# Tuning an antibody against cytidine deaminase

The target was cytidine deaminase from Podoplea, possibly a single domain of it: MSEAQDISSLPEEDQDLCLKSMEMRESAYCPYSKFSVGAALRCSDNSIVGGCNVENASYGLCICAERTAFVSAIASGQTEFKSIAVSADLKKDEFASPCGACRQFMAEFHPSLPIFLVRPDGKVKKTDLSKLLPLAFSPKSISLPF

The starting binder was an antibody Fv: VH: QVQLQESGPGLVAPSQSLSITCTVSGFFSYDDKENWVRQPPGKGLEWLGMIYYLGLTHYNSALKSRLSISKDNSKSQVFLKMNSLHTDDTARYYCARSDNNKFDYWGQGTTLTVSS VL: DIVLTQSPASLSASVGETVTITCRASGNVVGKLAWYQQKQGKSPQLLVYYADDLADGVPSRFSGSGSGTQYSLKINSLQPDDFGSYYCQHIFRGPYTFGGGTKLEIK

HC and LC mark the antibody's heavy and light chain residues, and residues without a prefix belong to the target. Numbering runs sequentially along each chain and follows no antibody scheme. All structures and binding outcomes here were computed, and none was measured.

The site included a helix carrying greasy L19 and M22, charged E23, R25 and E26, and polar S27. At the start, the HC met this helix, D6 and the stretch from P120 to G122. The LC reached from the helix's end along the loop containing Y29 and K34.

## Round 1: HC D31Q, LC Y50K and LC D52W

HC D31 formed a salt bridge with R25 and met P120 through packing and a backbone hydrogen bond. LC Y50 hydrogen-bonded to C30 and K34, while LC D52 paired with K34's charge.

By the model, the triple mutant was far less likely to bind than the start. It had no reliable pose. Removing acids that faced R25 and K34, while adding a lysine near K34, plausibly spoiled the charge match, though no mutation could be blamed individually.

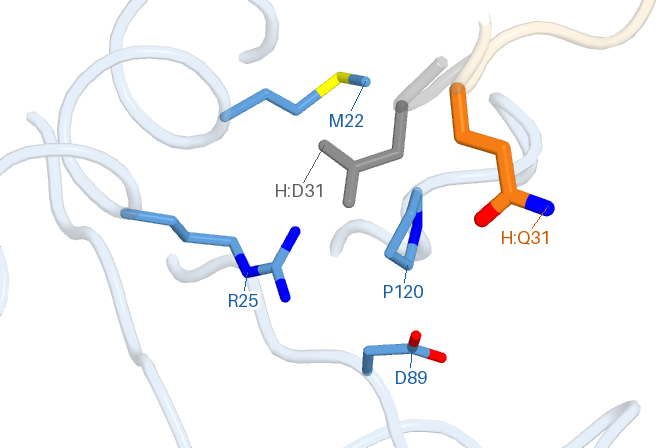
HC D31Q, with the old side chain gray, the new one orange, and target residues M22, R25, D89 and P120 blue. The close-ups each come from a single predicted structure, whose polar contacts are dashed; a bond that most other predictions lack is treated as absent in the text.

## Round 2: LC Y50L

LC Y50 lay against K34, bonding to it through the backbone and reaching the backbone of C30 with its side chain.

This mutation alone made predicted binding far less likely than for the start, and the antibody could not be placed with confidence. Leucine lacks both the hydroxyl and the flat ring, either of which may have secured this loop.

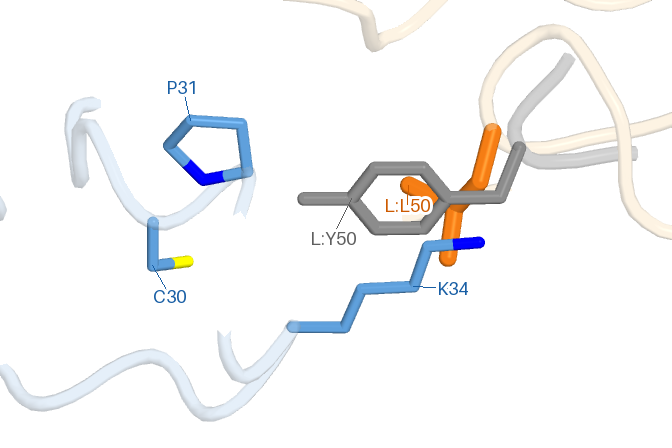
LC Y50L beside C30, P31 and K34.

## Round 3: HC Y30R and LC Y96H

HC Y30 hydrogen-bonded to D6 and the P120 backbone and rested on D121 and G122. LC Y96 hydrogen-bonded to E26.

The model rated the pair far less likely to bind than the start. No dependable pose emerged. Arginine might seem suited to the nearby acids, but it may have replaced the ring's packing poorly. The histidine could also have contributed.

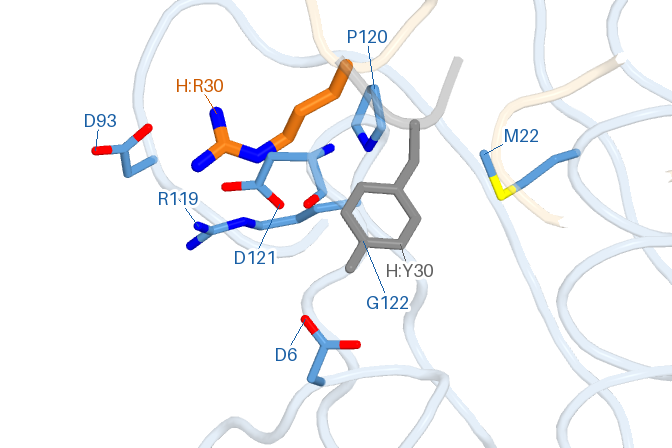
HC Y30R laid onto the earlier design's pose, near D6, M22, P120, D121 and G122.

## Round 4: LC Y96I

This round changed only the tyrosine that hydrogen-bonded to E26.

The predicted chance of binding hardly moved, and the start remained the best design so far. LC I96 made no lasting target contact. HC D31 gained packing on M22, while HC Y30 lost D121 and LC R93 lost its hydrogen bond to S27. The tyrosine's bond to E26 therefore appeared dispensable.

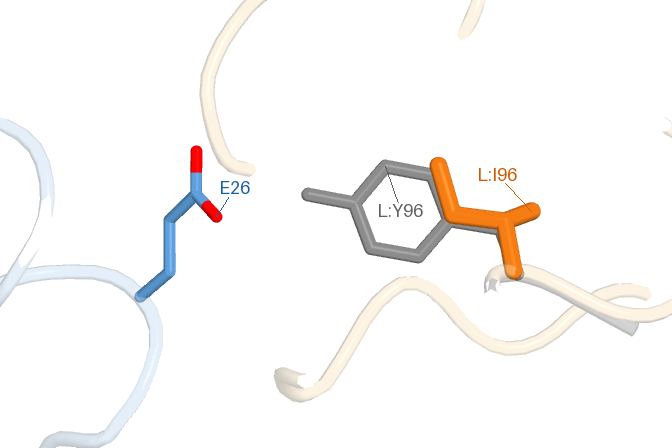
LC Y96I beside E26.

## Round 5: LC R93K

LC R93 leaned on S27 and hydrogen-bonded to it.

With lysine, the antibody was about as likely to bind as the start, by the model, and the mutation was not kept. LC K93 retained the packing without the hydrogen bond, suggesting that this bond added little.

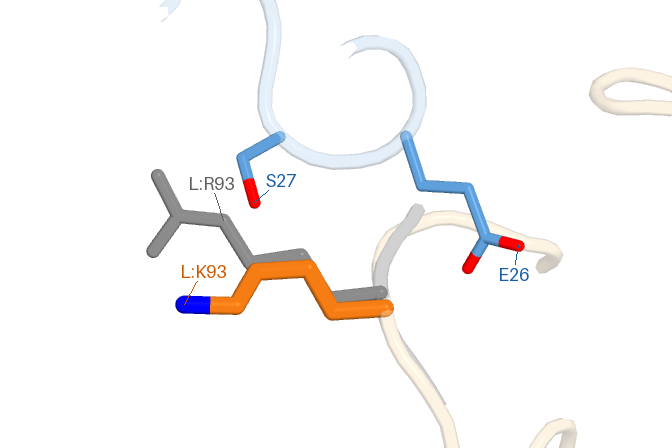
LC R93K near E26 and S27.

## Round 6: HC S29F, HC Y30R and LC Y50L

HC S29 hydrogen-bonded to the P120 backbone, HC Y30 spanned D6 and the P120 stretch, and LC Y50 held C30 and K34.

Binding became far less likely than for the start in the prediction, which offered no trustworthy pose. LC Y50L had been similarly damaging alone, so this round said little about either HC mutation.

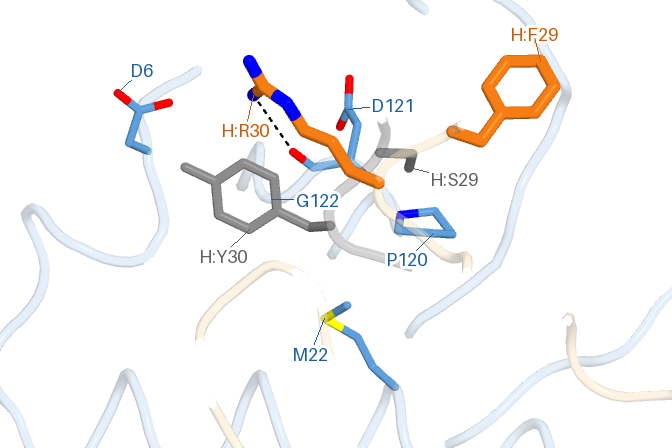
HC Y30R and HC S29F among D6, M22, P120, D121 and G122.

## Round 7: HC D31L, HC L54T and HC N100E

HC D31 engaged R25 and P120, HC L54 sat against L19, and HC N100 only grazed R25 and S36.

The model found this combination more likely to bind than the start, making it the best design so far. HC L31 nestled against M22 and P120. HC T54 kept L19 and added a hydrogen bond to E23, while HC E100 formed a salt bridge with R25 and a hydrogen bond to S36.

In effect, the job of pairing with R25 moved to another loop, which may have freed HC position 31 to suit its greasy neighbors. The gain came although HC Y30 lost its P120 backbone bond and D121 packing, and HC H58 its bond to E23. No mutation's share was isolated.

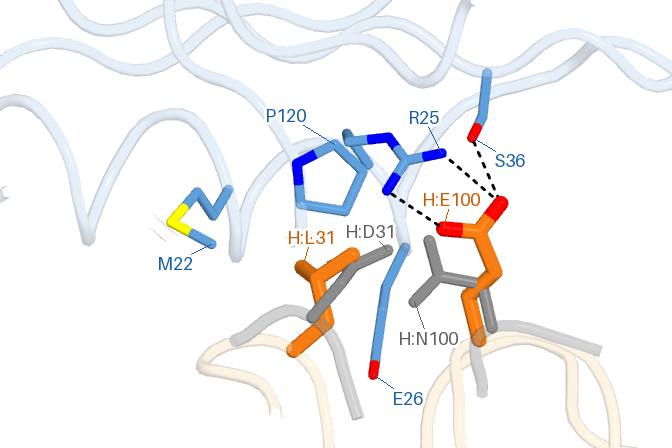
HC D31L and HC N100E with M22, R25, E26, S36 and P120.

## Round 8: HC E100H and LC F92T

HC E100 held R25 and S36, whereas LC F92 only brushed E26, S27 and A28.

Compared with the round 7 design, this variant was predicted to be far less likely to bind. Its placement was too uncertain to read contacts from. Losing the acid opposite R25 seemed the likeliest cause, although the LC mutation may have mattered too.

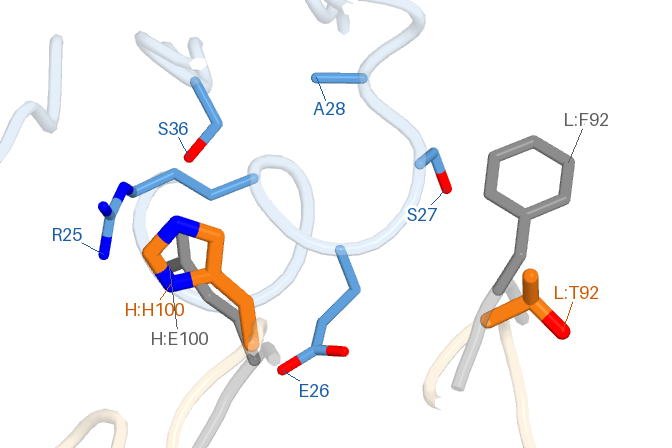
HC E100H and LC F92T near R25, E26, S27, A28 and S36.

## Round 9: HC L56N

In the round 7 design, HC L56 made only glancing contact with E23.

Asparagine raised the modelled likelihood of binding and was carried forward. HC N56 also just skimmed E23, so the contacts did not explain the gain. A polar amide may simply have suited the edge of an acidic patch better than leucine.

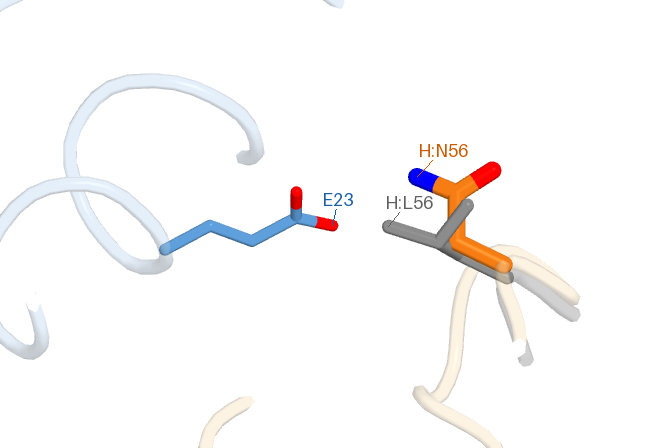
HC L56N beside E23.

## Round 10: HC T54N, LC F92H and LC R93K

HC T54 touched L19 and hydrogen-bonded to E23. LC F92 lightly met E26 through A28, and LC R93 lay on S27, bonding to its backbone.

By the model, the result was less likely to bind than the round 9 design, and it was dropped. All the new side chains made only faint contact. Since LC R93K had been neutral earlier, the loosened hold of HC N54 on L19 and E23 was a reasonable suspect.

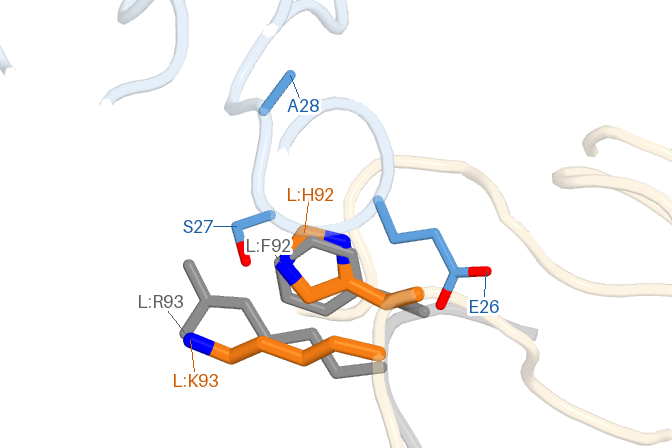
LC F92H and LC R93K beside E26, S27 and A28.

## Round 11: HC T54S and HC S98G

HC T54 bridged L19 and E23, while HC S98 had no consistent target partner.

Predicted binding was about as likely as before, so the round 9 design stayed. HC S54 kept the E23 hydrogen bond but lost L19. Elsewhere, HC L31 gained packing on R25, and HC E100 on E26. The hydroxyl may have mattered more than threonine's methyl, or the new packing may have compensated.

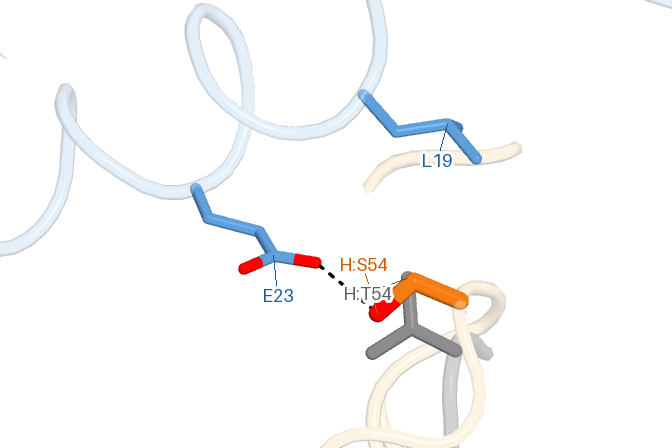
HC T54S with L19 and E23.

## Round 12: HC Y52K and HC N56Y

HC Y52 lay across E23 and E26 and hydrogen-bonded to the latter. HC N56 sat at the fringe of E23.

These mutations left the antibody less likely to bind than the round 9 design, according to the model. HC K52 formed salt bridges with both glutamates, but HC Y56 found no stable contact. HC K33 lost its packing on E26, and HC Y53 and HC T54 lost theirs on L19. The new charge pairs apparently could not repay the poorer fit.

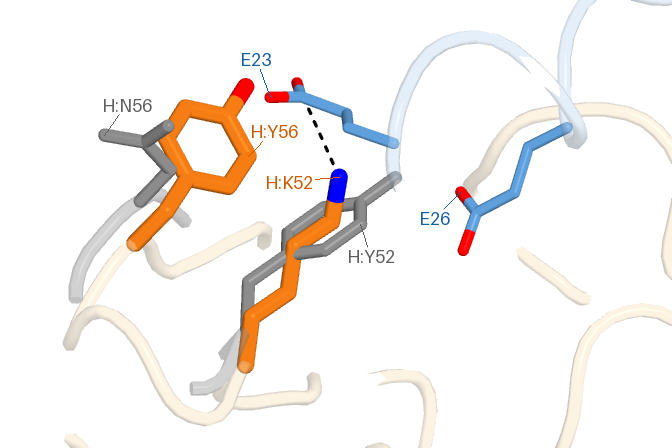
HC Y52K and HC N56Y near E23 and E26.

## Round 13: HC D99G and LC G31K

Neither HC D99 nor LC G31 had a persistent contact with the target.

The variant was more likely to bind than the round 9 design, by the model, and became the best design so far. HC G99 still had no steady partner and LC K31 only grazed P31, leaving the gain unexplained by contacts. Altered loop flexibility or a more positive charge near an acidic site might have helped.

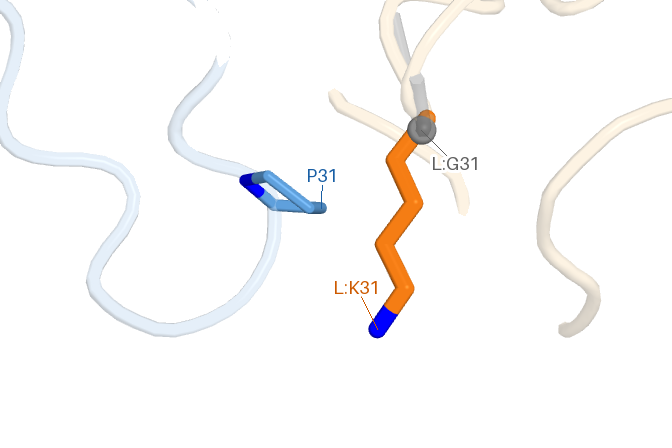
LC G31K beside P31.

## Round 14: LC F92W and LC R93L

LC F92 skirted E26, S27 and A28, and LC R93 rested on S27.

The model saw little difference in the likelihood of binding, so the round 13 design stood. LC W92 packed against S27 and A28, and LC L93 against E26 and S27. Extra greasy surface probably earned little on this largely polar patch.

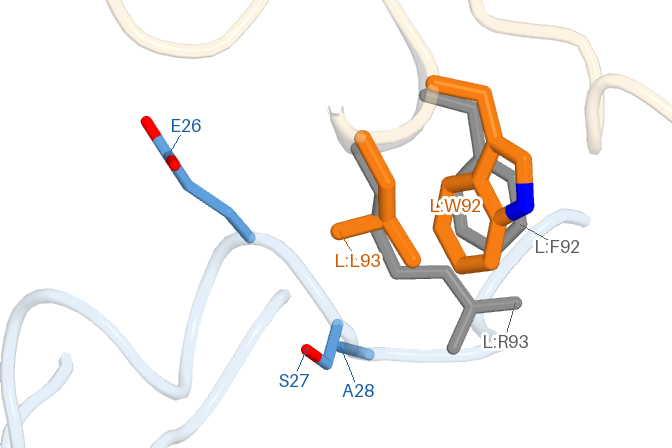
LC F92W and LC R93L with E26, S27 and A28.

## Round 15: HC Y30L

By now, HC Y30 hydrogen-bonded to D6 and fitted against I7, L19, M22 and G122.

Leucine lowered the predicted chance of binding relative to the round 13 design. HC L30 retained only I7 and L19. Greasiness alone seemed insufficient where tyrosine had supplied both a broad ring and a hydroxyl.

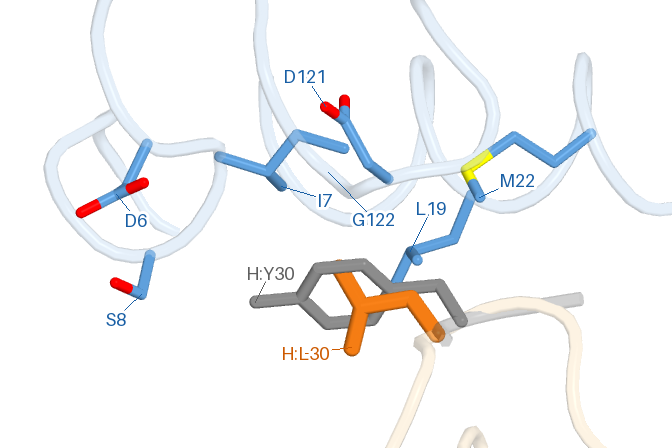
HC Y30L among D6, I7, L19, M22 and G122.

## The final design

The round 13 design was the best overall: VH: QVQLQESGPGLVAPSQSLSITCTVSGFFSYLDKENWVRQPPGKGLEWLGMIYYTGNTHYNSALKSRLSISKDNSKSQVFLKMNSLHTDDTARYYCARSGENKFDYWGQGTTLTVSS VL: DIVLTQSPASLSASVGETVTITCRASGNVVKKLAWYQQKQGKSPQLLVYYADDLADGVPSRFSGSGSGTQYSLKINSLQPDDFGSYYCQHIFRGPYTFGGGTKLEIK

It carried HC D31L, HC L54T, HC L56N, HC D99G, HC N100E and LC G31K. By the model, it was far more likely to bind than the start, with moderate confidence in its predicted interface.

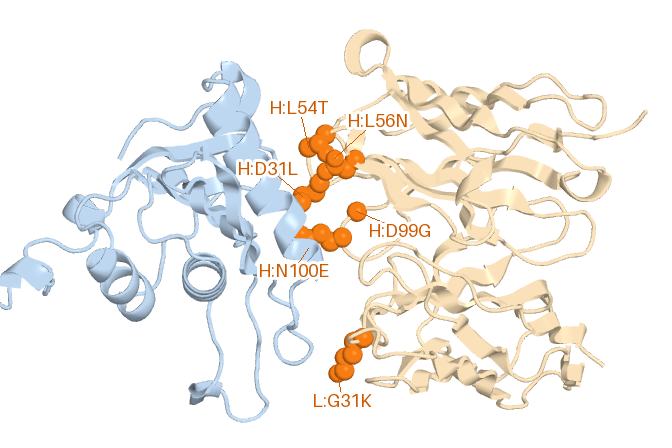
The final complex, with the target pale blue, the binder pale orange and side chains that differ from the start as orange spheres.

## What this target wanted from a binder

On the HC, the predictions favored a tyrosine at position 30, reaching D6 and the greasy patch around L19 and M22. They also favored leucine at HC 31, against M22 and P120, together with glutamate at HC 100, facing R25 and S36. The acidic side of the helix was met by the ring of HC Y52 and a salt bridge from HC K33 to E26. Small polar residues suited its edge: in the final structure, HC T54 joined HC Y53 on L19, and HC N56 hydrogen-bonded to E23.

On the LC, the favored arrangement surrounded K34 with LC Y50 and the acids LC D52 and LC D53, while LC V30 covered Y29 and P31. LC K31 and HC G99 helped as a pair, for unclear reasons. LC positions 92, 93 and 96 tolerated some substitutions without predicted benefit.

The clearest thing to avoid was leucine in place of HC Y30 or LC Y50. Less directly, combined mutations argued against leaving R25 without an acid, putting asparagine at HC 54, or trading the packing of HC Y52 for extra salt bridges.